# Reading an antibody interface on a DUF1636 protein

An aspartate sits in a loop beside a cysteine, offering its charge at one edge of an otherwise largely helical site. It belongs to our target, a DUF1636 domain-containing protein from Rhodobacterales.

Target sequence: MSPAVVLHLCSTCDPSGFSGARDGLQAALSSAGIDAAVVAQPCMNACAAPVSLALQGAGRATYFFGGIDPEADLADIVATVKCYLASPEGWIEDATACGRLRHCLKGRIPALPRG

Starting antibody Fv: VH: EVQLQESGPSLVKPSQTLSLTCSVTGDSVARGAWSWIRKFPGNKLEYMGYIRFDGETDYHPSLKSRISITRDTSKNQYYLQLNSVTTEDTATYYCARYSFDYWGQGTSVTVSS VL: DIVLTQSPATLSVTPGDSVSLSCRASQSVDVFLHWYQQKSHESPRLLIKYVSHRESGIPSRFSGSGSGTDFTLSINSVETEDFGMYFCQQLFALPLTFGGGTKLEIK

HC and LC denote the binder's heavy and light chains, each numbered sequentially. Every structure and binding outcome here is computed rather than measured. Each candidate is built on the best design so far, the incumbent, and compared with it.

## The helical face and the loops around it

Take LC V31E with LC F32Y: better binder, worse, or equivalent? Far worse, by prediction. In CDR-L1, V31 rests on target S31 and A32, and F32 on target L74, A75 and V78. The candidate has no reliable placement, perhaps because a charge and a hydroxyl suit this mostly nonpolar surface poorly.

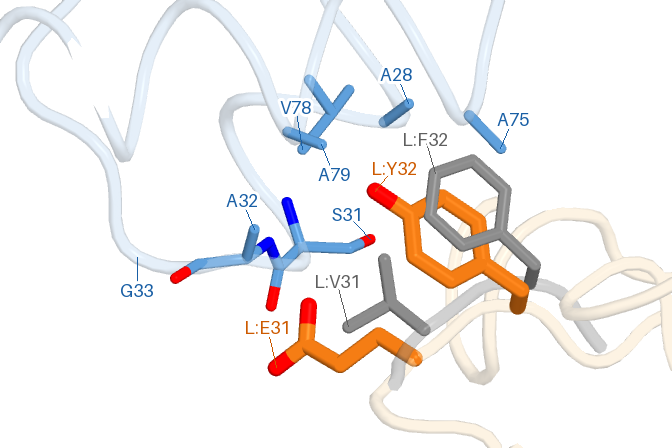
LC V31E and F32Y near target S31, A32, A75 and V78, with old side chains gray, new ones orange and target residues blue. Throughout, dashed lines are the polar contacts of just the one model drawn; the text follows the consensus of the predictions, so the two can differ.

Can you tell me whether HC Y98K with LC Y50R improves affinity? No, predicted affinity drops sharply. HC Y98, in CDR-H3, lies against target E71 and A72. LC Y50, in CDR-L2, covers target G24, A27, A28 and L74, and shares a backbone hydrogen bond with target S31. Flexible cations may replace these rings badly, and no convincing complex emerges.

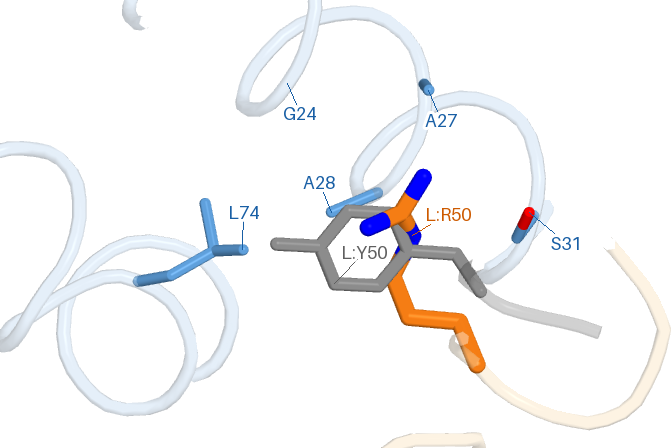
LC Y50R beside target G24, A27, A28, S31 and L74.

Do HC R31K and HC R52W make the binder less effective? Yes, much less in the model. R31, in CDR-H1, forms a salt bridge with target D14 and a hydrogen bond with target S16. R52, in CDR-H2, touches target A72 and R100. Lysine keeps the charge and tryptophan removes a possible repulsion, yet the docking becomes uncertain.

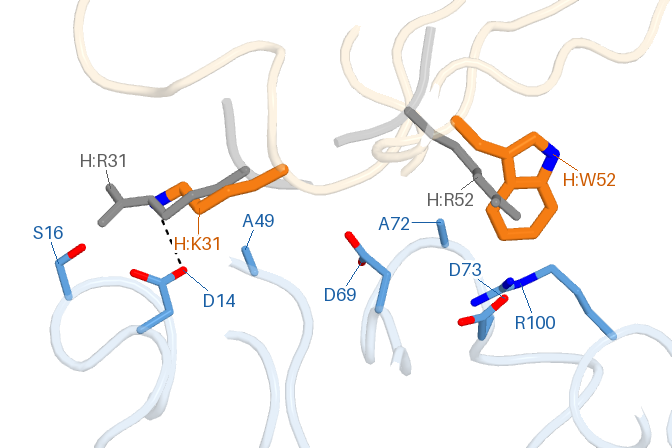
HC R31K and R52W among target D14, S16, A72, D73 and R100.

How would you rate HC Y98H with LC Y50H? A far worse predicted binder. Histidine keeps a ring at both positions but offers less surface to target E71 and A72, and to the patch around target A28. With no trustworthy pose, we cannot say which mutation matters.

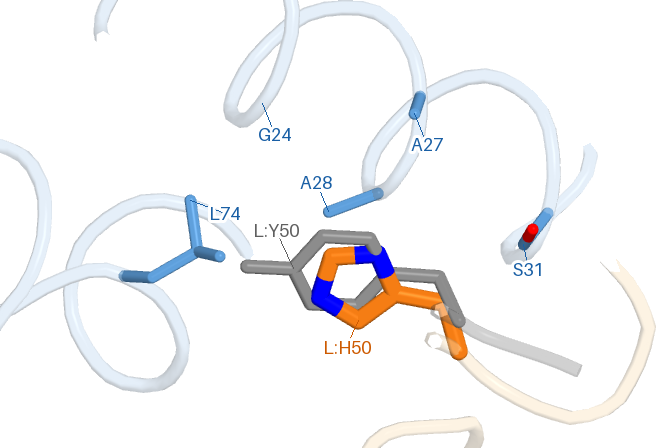
LC Y50H facing target G24, A27, A28 and L74.

Would HC R31I with LC F32L raise affinity? No, computed affinity falls steeply, and the binding position is unresolved. Isoleucine cannot supply the salt bridge to target D14. Leucine remains hydrophobic, but may cover target L74, A75 and V78 less well than a flat ring.

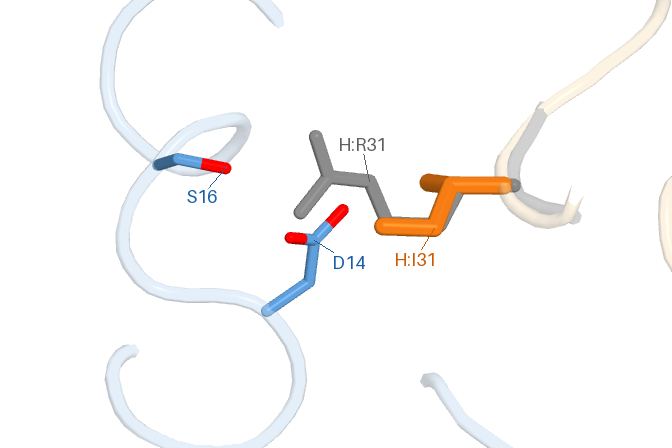
HC R31I near target D14 and S16, overlaid on the incumbent's pose.

Do HC R52Y and LC V31I weaken binding? Yes, greatly, the prediction says. Tyrosine removes the like charge near target R100, while isoleucine adds one carbon against target S31 and A32. Both sound reasonable, and the old contacts do not explain why the model can no longer place the antibody.

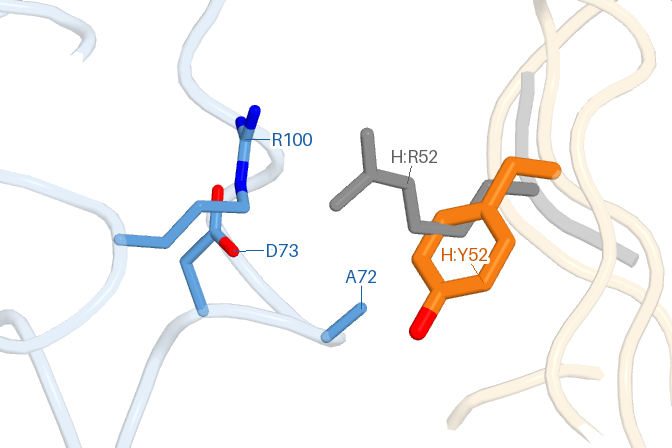
HC R52Y near target A72, D73 and R100, overlaid on the incumbent's pose.

Where does HC R31P with HC Y98T rank? Far below the incumbent in predicted binding. Proline gives up the polar group that reached target D14 and S16, and threonine the ring against target E71 and A72. Either loss could account for the unsettled pose.

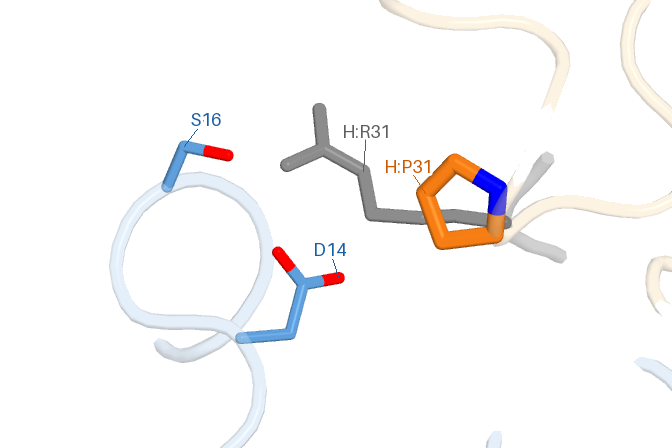
HC R31P near target D14 and S16, overlaid on the incumbent's pose.

## The rim and the neighboring contacts

Does affinity gain from HC G32M with LC S52D? No, it is predicted to fall a long way. HC G32 only grazes target D69, as LC S52 does target S31. No dependable complex forms, possibly because these marginal positions have little room for bulk or charge.

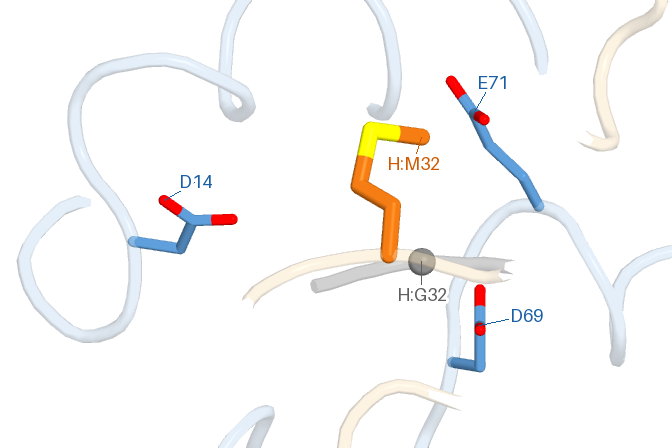
HC G32M near target D14, D69 and E71.

Is the binder less effective with HC F53W and LC D30N? Yes, far less by computation. HC F53, in CDR-H2, leans on target G67 and D69, where tryptophan may be too large. Asparagine also forfeits the salt bridge from LC D30 to target K82. The new arrangement remains uncertain.

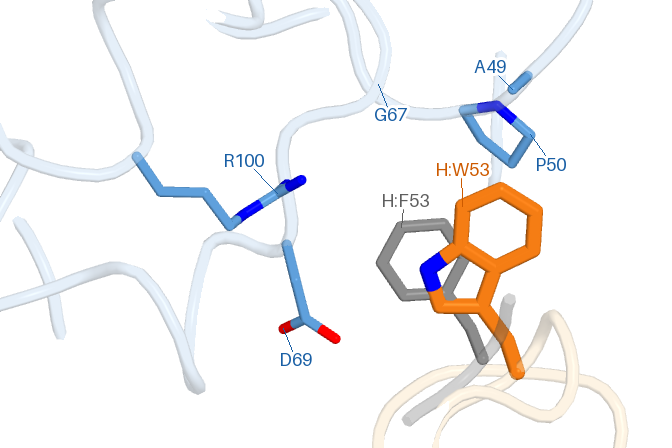
HC F53W near target G67, D69 and R100, overlaid on the incumbent's pose.

Now pair HC F53W with LC F32V: better, worse, or the same? Far worse in the prediction, without a credible pose. The salt bridge partner for target K82 is retained, but valine offers target L74, A75 and V78 much less surface. Tryptophan again has a companion, so its own effect is unknown.

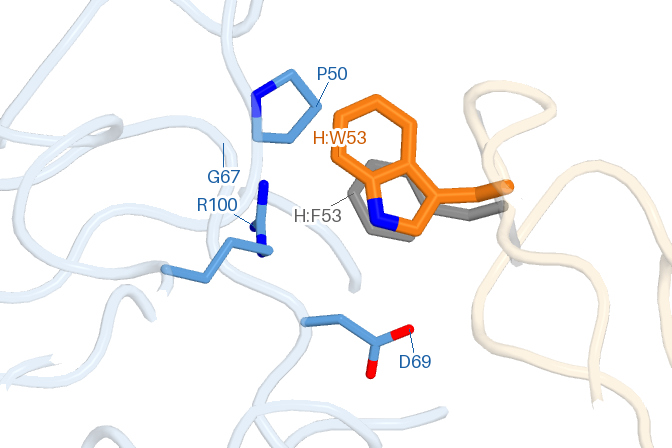
HC F53W beside target P50, G67, D69 and R100.

Might HC R52L with LC Y50I improve affinity? No, modelled affinity drops heavily. Leucine replaces the arginine against target A72 and R100, and isoleucine the ring over target G24, A27, A28 and L74. The failure to dock clearly suggests that hydrophobicity alone is insufficient at one or both positions.

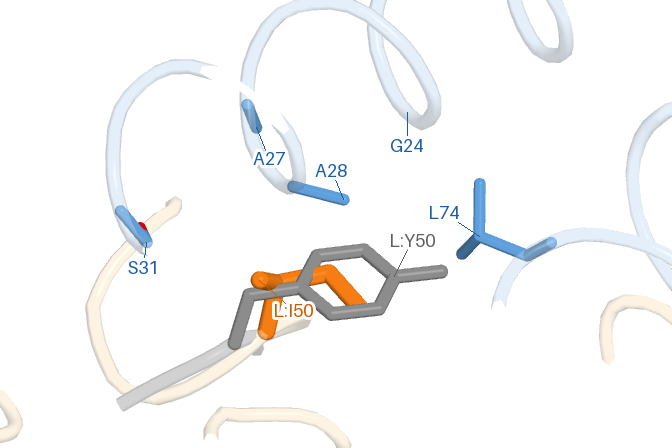
LC Y50I facing target G24, A27, A28 and L74.

Do LC V31A and LC L94S cost the binder anything? Yes, a great deal of predicted binding. Alanine shortens the side chain meeting target S31 and A32. L94, in CDR-L3, has no lasting target contact, though it might support the binder's own structure. No well-defined complex is available to distinguish these possibilities.

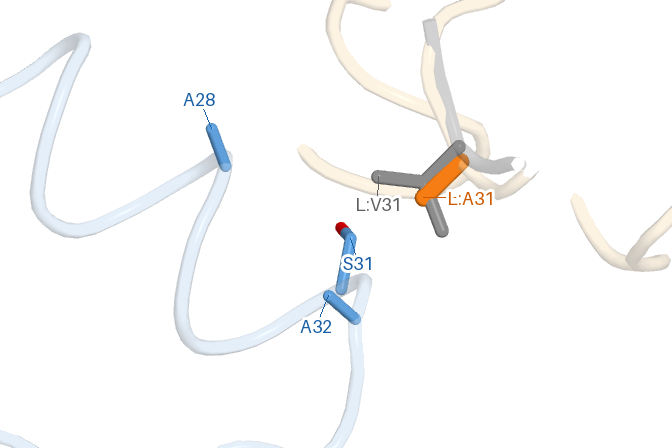
LC V31A beside target A28, S31 and A32.

## The heavy-chain loops and their light-chain partners

What is your verdict on HC G26V with LC F92L? A better predicted binder. HC position 26 has no stable target contact before or after, and LC position 92 still just brushes target A75. Elsewhere, HC S99 comes to rest on target E71. The benefit may be indirect, since the mutated residues' contacts do not explain it. Both mutations enter the incumbent.

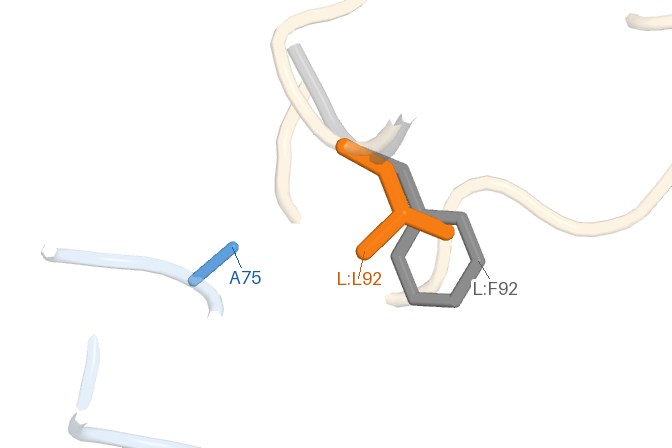
LC F92L beside target A75.

Tell me, does HC F53S with LC Y50H improve affinity? Yes, predicted affinity rises, and both carry forward. Serine only skims target D69, where phenylalanine packed. Histidine loses target G24 but keeps A27, A28, L74 and the backbone hydrogen bond to S31.

Meanwhile, HC Y50 gains contact with target A72. HC D27 replaces HC R31 in hydrogen bonding to target S16, despite approaching the like-charged target D14. Perhaps the smaller serine lets the heavy chain settle differently. LC H50 is tolerated here, so its earlier showing may reflect HC Y98H or the different background.

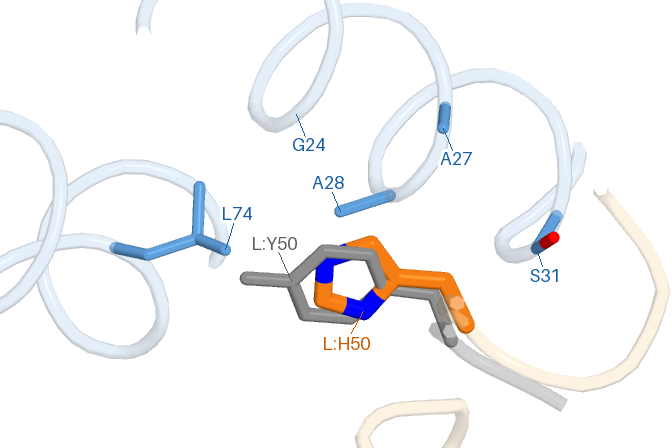
LC Y50H against target G24, A27, A28, S31 and L74.

Do HC D101R and LC H50Y render the binder less effective? No, it is predicted to be far more effective, and both are kept. HC D101, in CDR-H3, had no persistent target contact. Arginine there forms a salt bridge with target D23, lies against target G20 and hydrogen bonds to its backbone. The restored LC tyrosine covers target G24 again.

Target D14 trades its salt bridge with HC R31 for one with HC R97, and HC D27 no longer crowds it. HC R31 and A33 gain backbone hydrogen bonds with target C13 and D69, respectively, while LC V31 loses touch with target A28. Matching charge to this acidic surface plausibly helps, but the two mutations share the credit.

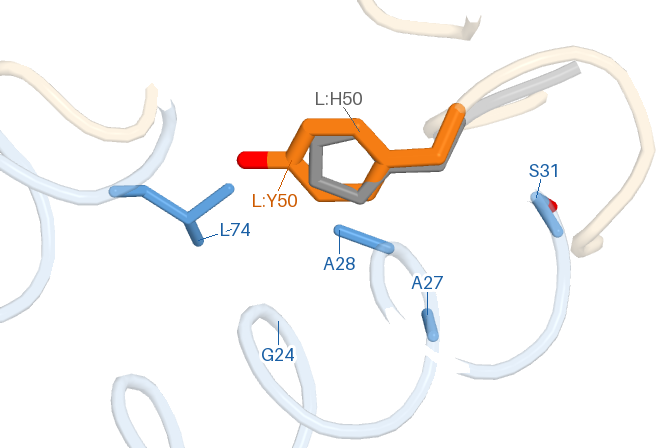
LC H50Y against target G24, A27, A28, S31 and L74.

## What this target asks of a binder

The best design overall carries HC G26V, F53S and D101R with LC F92L. Its interface is modelled with confidence, and its predicted binding is far better than the starting design's.

Final sequence: VH: EVQLQESGPSLVKPSQTLSLTCSVTVDSVARGAWSWIRKFPGNKLEYMGYIRSDGETDYHPSLKSRISITRDTSKNQYYLQLNSVTTEDTATYYCARYSFRYWGQGTSVTVSS VL: DIVLTQSPATLSVTPGDSVSLSCRASQSVDVFLHWYQQKSHESPRLLIKYVSHRESGIPSRFSGSGSGTDFTLSINSVETEDFGMYFCQQLLALPLTFGGGTKLEIK

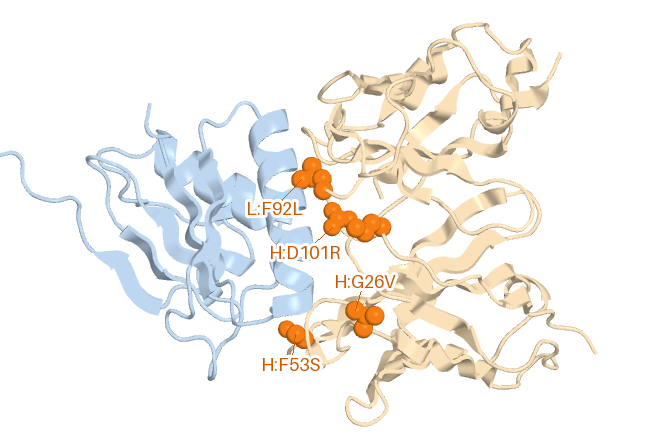
The final complex, with the target pale blue, the binder pale orange and side chains that differ from the start as orange spheres.

The predictions favor positive side chains opposite the target's acids. HC R101 and LC K49 pair with target D23, HC R97 with target D14 and E71, and HC R52 with target D73, despite nearby target R100. HC R31 stays against target C13 and D14. The charges reverse at target K82, which pairs with LC D30.

On the helices, they favor rings and compact nonpolar packing: LC Y50 over target G24, A27, A28 and L74, LC F32 over target L74, A75 and V78, and LC V31 against target S31 and A32. LC S52 and H53 supply hydrogen bonds to target S31. In the loops, HC Y98 provides a ring for target E71 and A72, while a small serine suffices at HC 53.

The predictions discourage charges on the nonpolar patch, bulk at HC 32, tryptophan at HC 53, and replacing HC R31, R52 or Y98, or LC V31 or F32. Because every mutation came with a partner, these cautions rest on combinations, and no single substitution is convicted alone.